Side-chain changes in a minibinder for gamma-glutamylcyclotransferase

The target is a gamma-glutamylcyclotransferase from the Bacteroidota/Chlorobiota group, possibly one domain of the full protein. The site spans strands, helices and loops, and mixes nonpolar patches with charged and polar groups. All structures and binding outcomes here are computed predictions, not measurements.

Target sequence: MLYFAYGSNMLTERLQDRVPSAEPVTTAHLPGRTLRFHKRSQDGSGKCNLIDALEESVAVHGVLFQFATDDFSALDEAEHRGHGYKRCRVHPQTADGSVEAFAYVAQPAYVDDALLPYDWYQALVTAGAHQHALPAAYRQRLETVRTYPDPDQDRRTRYRSLHGPAGRRTRLAGTAG

Starting binder, 65 residues: MSPAQRRAARLQATLERKGFSPETVARIVNRLLERAARIAAESPAEREERLARRRGEIDWPGDDQ

Predicted structure:
């Protein structure tokens, strides 16, 4: 299965911790779509979503991943079940042409334009965009997204520890989150 | 064939059906095999650290595309 990641799942190690068989294939983009941080999360913040752009020249950039069908339920449980995303068929453009993939898109009831992402979430999205060398202008726009400080200090520490430079080599064995 | 070689063969077939170039397919398949080799060479401590990170990710309620 091909999966188009455009949020925090673009960071390969983060996705592989959830979906062990995941392998990055290539970068891609969806013309005529724009990125918003307005999907309501259970944690009180805004997460990534795709919406139609007014201009075809606007695009969402992301990473295509391939993974084993057996690992599909792990991703679907992490992103979808009862949490306000739906799986949608998309046709991202790659250097090798258009391909069919799926992406998670917010259900309308979970869209709230007043939300901002937490700082650690925006950092994960930015880290994935840098890891895969998404276009410089796109990466710069991600870096300027306004954020809330997450009031849950344990959650902030957990995410920084799991996926930052220090976190990849950390001794946080057995942490539940 | 090893489990990693079987995954690589399935990945290659899928990417070819999707129309990716031979160069793209080779790069991705090689990356898969390199990752499998790194995992096979892990110490017990390294393996436990990796599994603990995975447990931390899947235990947290997921809605963070």
């Amino acid at each position: 299965m091909l999966y188009f990641a455009y949020g925090s799942n673009m960071l390969t190690e983060r996705l592989q911790d959830r979906v062990p068989s995941a392998e990055p294939v290539t970068t891609a983009h969806l013309p005529g779509r724009t990125l918003r941080f307005h999907k309501r999360s259970q944690d009180g913040s805004g997460k990534c979503n795709l919406i139609d752009a007014l201009e075809e020249s606007v695009a969402v950039h992301g990473v295509l991943f391939q993974f084993a069908t057996d690992d599909f339920s792990a991703l679907d449980e992490a992103e979808h079940r009862g949490h306000g995303y739906k799986r949608c068929r998309v046709h991202p453009q790659t250097a090798d042409g258009s391909v069919e993939a799926f992406a998670y898109v917010a259900q309308p009831a979970y869209v709230d334009d007043a939300l901002l992402p937490y700082d650690w979430y925006q950092a994960l999205v930015t880290a994935g965009a840098h890891q895969h060398a998404l276009p410089a202008a796109y990466r710069q726009r991600l870096e300027t997204v306004r954020t809330y400080p997450d009031p849950d200090q344990d959650r902030r520490t957990r995410y920084r520890s799991l996926h930052g430079p220090a976190g990849r080599r950390t001794r946080l064995a057995g942490t539940a989150g | 064939m090893s489990p990693a070689q079987r995954r690589a063969a399935r990945l290659q077939a899928t990417l070819e059906r999707k129309g990716f170039s031979p160069e793209t397919v080779a790069r991705i398949v090689n990356r898969l095999l390199e990752r499998a080799a790194r995992i096979a060479a892990e110490s017990p401590a390294e393996r436990e650290e990796r599994l603990a990170r995975r447990r931390g990710e899947i235990d947290w309620p997921g809605d963070d595309q």

Changes and numbered positions refer to the binder. Residues written like E23 belong to the target unless marked as the binder's.

1. How do K to N at position 18 and E to F at position 49 alter the way the binder recognises the target? Predicted recognition worsens, so the start remains the running best. The lysine in helix 1 rests against L2, and the glutamate in helix 3 only grazes R168. The variant cannot be placed reliably, so contacts cannot say which change hurts.

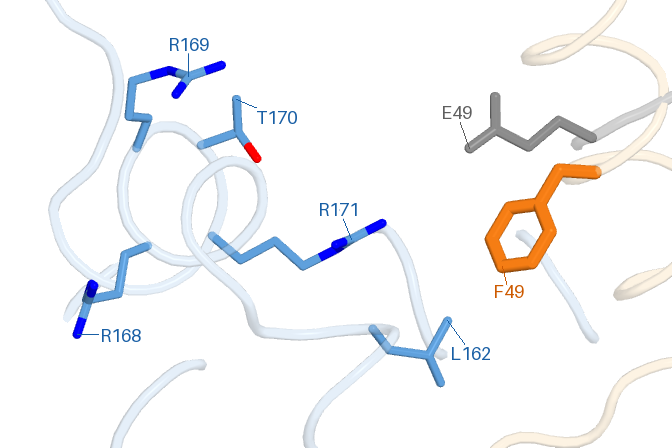
E to F at position 49 near target R168 and R169, with the old side chain gray, the new one orange and target residues blue. In every panel, a dashed line is a polar contact in that particular model; only those that persist from model to model count as bonds in the text.

2. Do R to E at position 10 and R to Q at position 54 give better affinity than the running best has? Yes, far better predicted affinity, and both are kept. Position 10, previously without a steady partner, hydrogen-bonds to T69. Position 54 stays against D17 but loses a bond to its backbone. Shedding positive charge may suit this arginine-rich site, though neither change is tested alone.

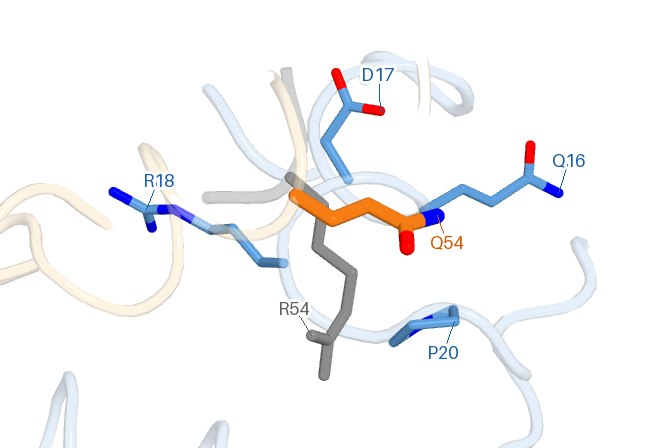
R to Q at position 54, with target Q16, D17, R18 and P20.

3. Is the variant with D to G at position 59 and W to Y at position 60 worse at binding than the running best? No, it is predicted to be better, and both changes to the binder's tail carry forward. The tryptophan lay against R158 and Y159, whereas the tyrosine nestles among L11, E13, R14, L124 and L162 and hydrogen-bonds to T170. Both new residues bond to R158 through their backbones. Glycine, replacing an aspartate with no steady contact, may give the tail the flexibility to settle this way.

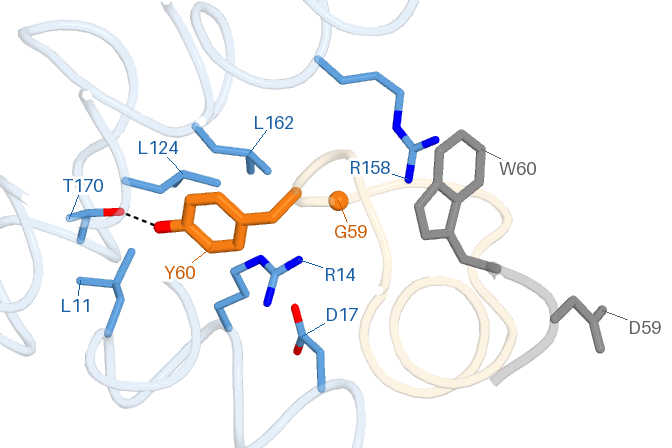
D to G at position 59 and W to Y at position 60 near target L11, R14 and R158, with the old binder overlaid on the new pose.

4. How does I to W at position 58 alter recognition? It worsens in the prediction, and the change is dropped. The isoleucine's backbone bonds to R158, while the tryptophan merely brushes R18. Binder G59 also loses its bond to R158, suggesting that the bulky ring disturbs the tail.

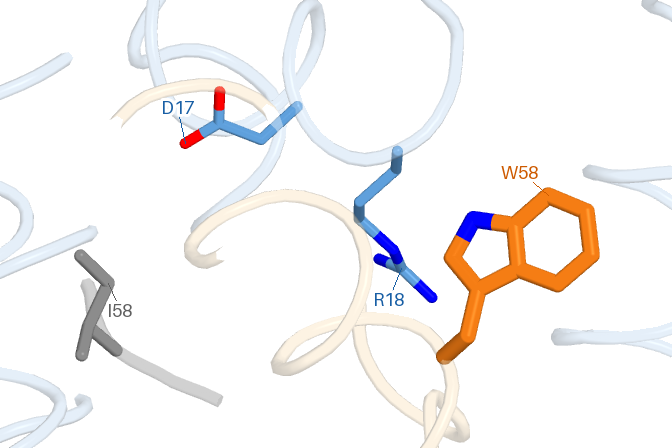
I to W at position 58 near target D17 and R18, with the old binder overlaid on the new pose.

5. Does I to T at position 28 give better affinity? Yes, better computed affinity, and the threonine is kept. Both side chains sit against V25 from helix 2. The gains lie nearby: binder L15 meets Q66, binder F20 meets L64, and binder R27 bonds to the V25 backbone. A smaller residue may let the helices seat more closely.

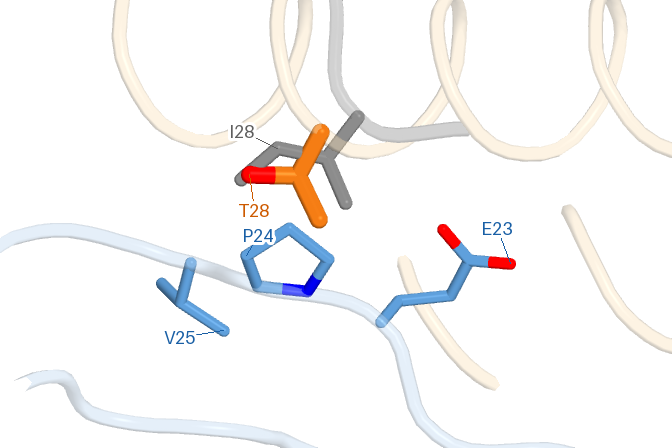
I to T at position 28, with target E23, P24 and V25.

6. Is the variant with L to K at position 32 and G to N at position 62 worse at binding than the running best? No, they are predicted to be comparable, and neither change is kept. The lysine preserves the leucine's contact with E23 and adds a salt bridge, while the asparagine loses the glycine's backbone bond to R14. Gain and loss may cancel.

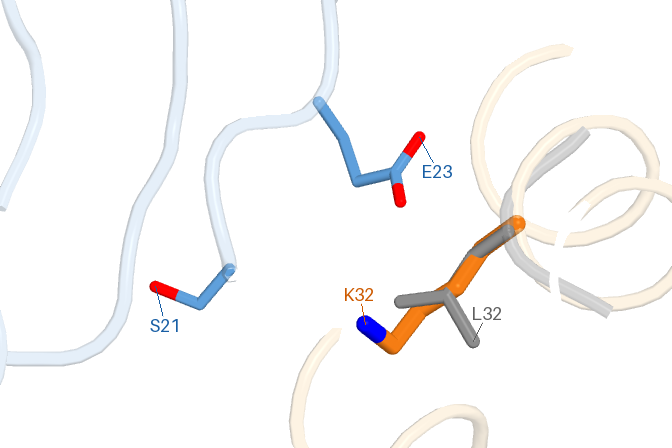
L to K at position 32, with target S21 and E23.

7. How do R to Q at position 7 and G to Q at position 56 alter recognition? Modelled recognition worsens, so both are dropped. Position 7 gives up hydrogen bonds to Q66 and the S21 backbone, position 56 still only skims the target, and the binder shifts. Losing a flexible glycine at the base of the tail may be the cost, but the pair leaves that open.

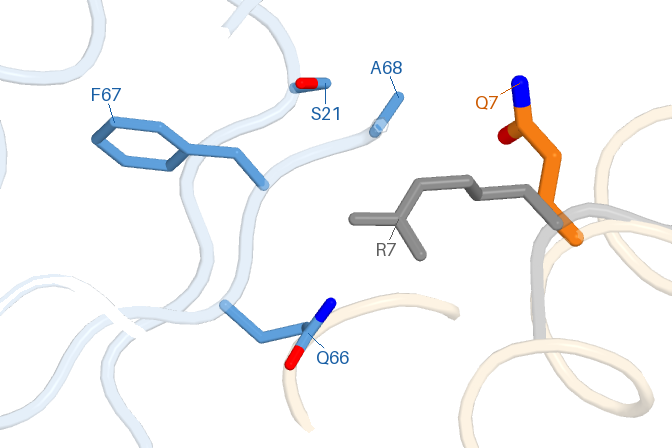
R to Q at position 7, with target S21 and Q66.

8. Do R to W at position 31 and P to N at position 61 give better affinity? No, far poorer predicted affinity, and neither stays. The tryptophan touches T12, P24 and Q131 but lacks the arginine's bond to the P24 backbone. The proline fitted against W120, R155 and Y159, with its backbone bonded to R14, whereas the asparagine finds no lasting partner. The binder shifts, and either loss could be responsible.

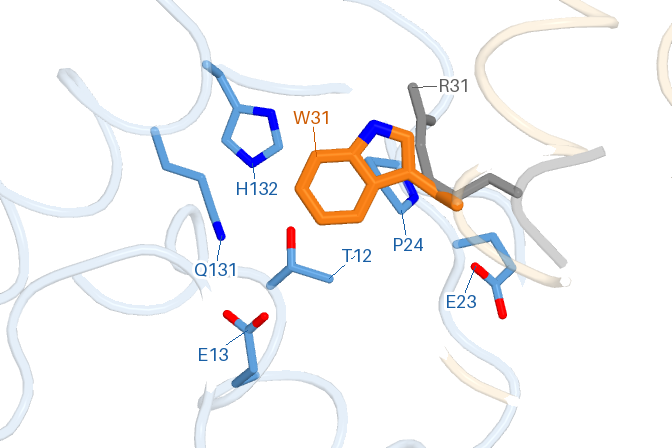
R to W at position 31, with target T12, P24 and Q131.

9. Is the variant with F to W at position 20 and R to S at position 35 worse at binding? Yes, it is predicted to be far worse, and is set aside. The tryptophan keeps the phenylalanine's largely nonpolar neighbours and adds T26 and T94. The short serine loses the arginine's salt bridge to E23, bond to the P20 backbone and contact with Q16. That loss seems the likelier cause, though the larger ring may also fit poorly.

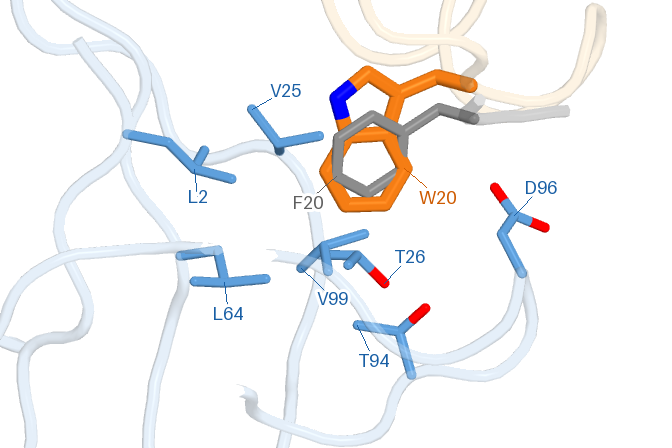
F to W at position 20, with target L2, V25, L64 and V99.

10. How does K to Q at position 18 alter recognition? Predicted recognition is essentially unchanged, so the lysine stays. It touches L2 and V99, while the glutamine keeps L2 and hydrogen-bonds to Q66. A positive charge appears unnecessary here.

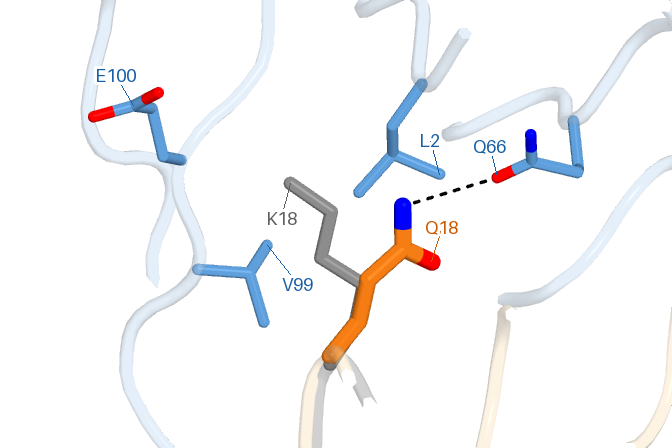
K to Q at position 18, with target L2, Q66 and V99.

11. Do G to S at position 56 and I to W at position 58 give better affinity? No, poorer computed affinity, and both are dropped. The serine grazes R158, as both old residues did, and the tryptophan leans on R18. Binder G59 again loses its bond to R158, and binder Y60 parts from L11, which fits the idea that bulk at position 58 unsettles the tail.

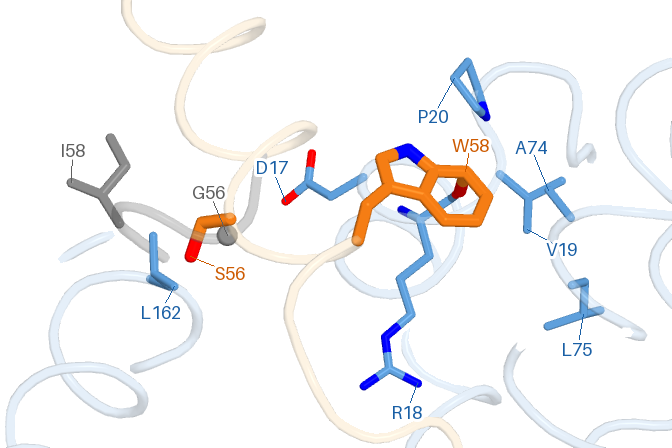
G to S at position 56 and I to W at position 58 near target D17, R18 and L162, with the old binder overlaid on the new pose.

12. Is the variant with R to Y at position 35 and Q to E at position 65 worse at binding? Yes, far worse in the prediction, and it is not kept. The tyrosine retains Q16 but loses E23 and P20. The glutamate occupies the glutamine's pocket by Y6 and Y85 and still makes hydrogen bonds, but brings negative charge close to E79. The lost salt bridge and the repulsion may both contribute.

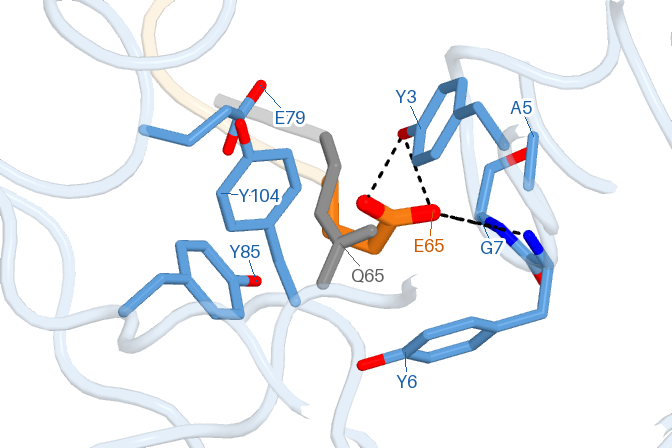
Q to E at position 65, with target Y6, E79 and Y85.

13. How do R to S at position 7 and Q to R at position 54 alter recognition? Modelled recognition is about the same, and the running best stands. The serine loses the bonds to S21 and Q66, and position 54 trades D17 for P20. Since arginine returns there at little apparent cost, the gain in step 2 may owe more to position 10.

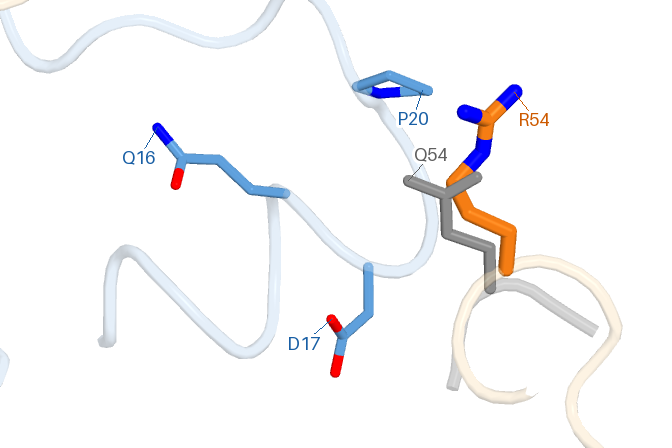
Q to R at position 54, with target Q16, D17 and P20.

14. Do R to Q at position 35 and Q to I at position 65 give better affinity? No, poorer predicted affinity, and neither is kept. The new glutamine bonds to Q16 but cannot form the salt bridge to E23. The isoleucine fills the pocket and keeps backbone bonds to S8, E79 and Y121, but loses the side-chain bonds to Y6 and Y104. Polar contacts lost at either position could explain the decline.

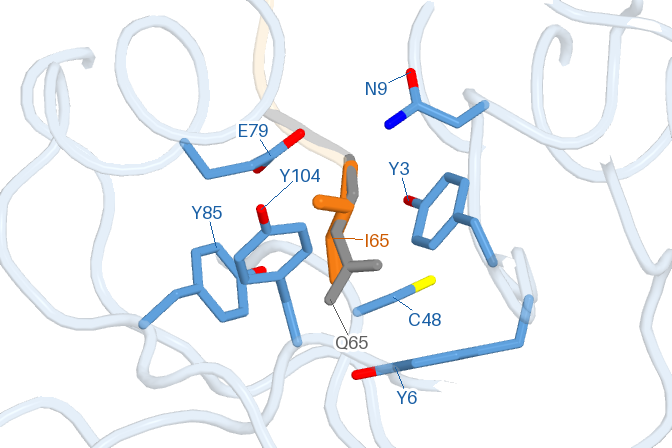
Q to I at position 65, with target Y6, E79, Y85 and Y104.

15. Is the variant with R to L at position 7 worse at binding than the running best? No, they are predicted to be comparable, and the arginine stays. The leucine makes no steady contact, so the bonds to S21 and Q66 seem dispensable. This points toward position 56 as the trouble in step 7.

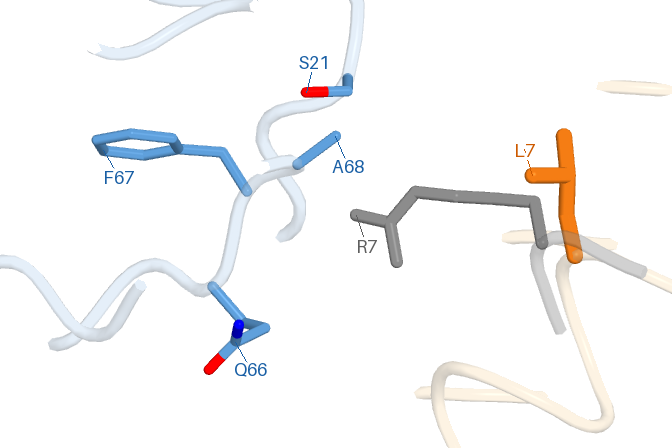
R to L at position 7, with target S21 and Q66.

16. How do R to Y at position 7 and E to Y at position 49 alter recognition? Computed recognition is about unchanged, and neither is adopted. The tyrosine at position 7 bonds to the S21 and A68 backbones, giving up Q66. Position 49 has no steady partner before or after, so it probably contributes little.

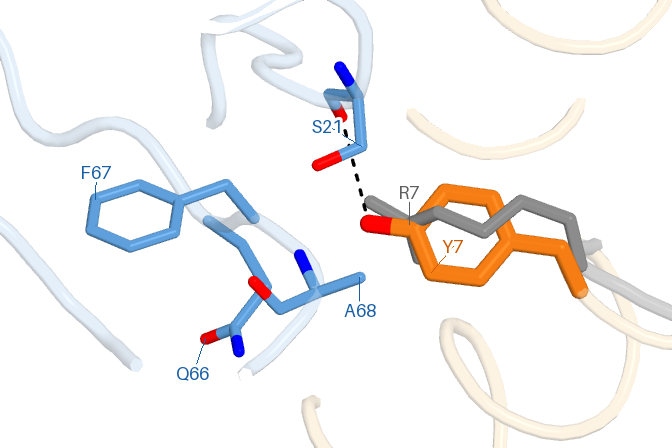
R to Y at position 7, with target S21, Q66 and A68.

17. Do T to K at position 28 and P to Y at position 61 give better affinity? No, far poorer predicted affinity, and both are dropped. The lysine keeps the contact with V25 and adds a bond to its backbone. The tyrosine loses the proline's hold on R14, W120, R155 and Y159, and the binder shifts. The resemblance to step 8 suggests that the proline matters, though it is never changed alone.

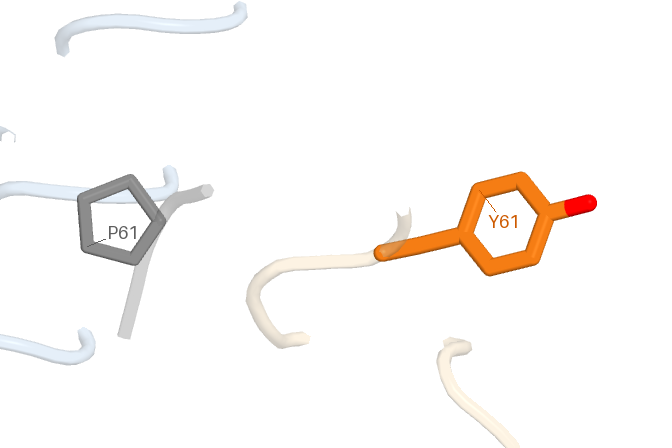
P to Y at position 61, with the old binder overlaid on the new pose.

The overall best is the design from step 5, predicted to bind far better than the start. It carries binder residues E10, T28, Q54, G59 and Y60.

Final sequence: MSPAQRRAAELQATLERKGFSPETVARTVNRLLERAARIAAESPAEREERLARQRGEIGYPGDDQ

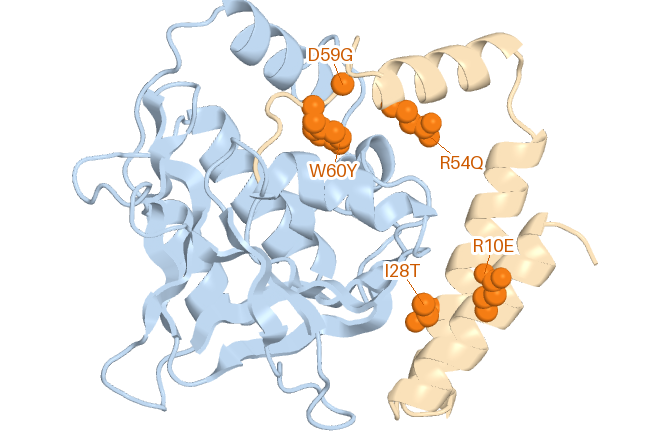
The final complex, with the target pale blue, the binder pale orange and side chains that differ from the start as orange spheres.

Along the target's strands, the predictions favor nonpolar contact from binder L15 and F20 around V25, with threonine preferred to isoleucine at position 28. They favor keeping arginine at position 31, by the P24 backbone, and at position 35, paired with E23. In the tail, they favor glycine at positions 56 and 59, tyrosine at 60, proline at 61 against W120 and Y159, and a neutral, hydrogen-bonding glutamine at 65. Most of these preferences are inferred from contacts or paired changes.

Position 7 accepts varied side chains, and position 18 accepts glutamine. The predictions disfavor tryptophan at position 58, along with variants that replace the proline, give up the salt bridge to E23 or bring more negative charge beside E79.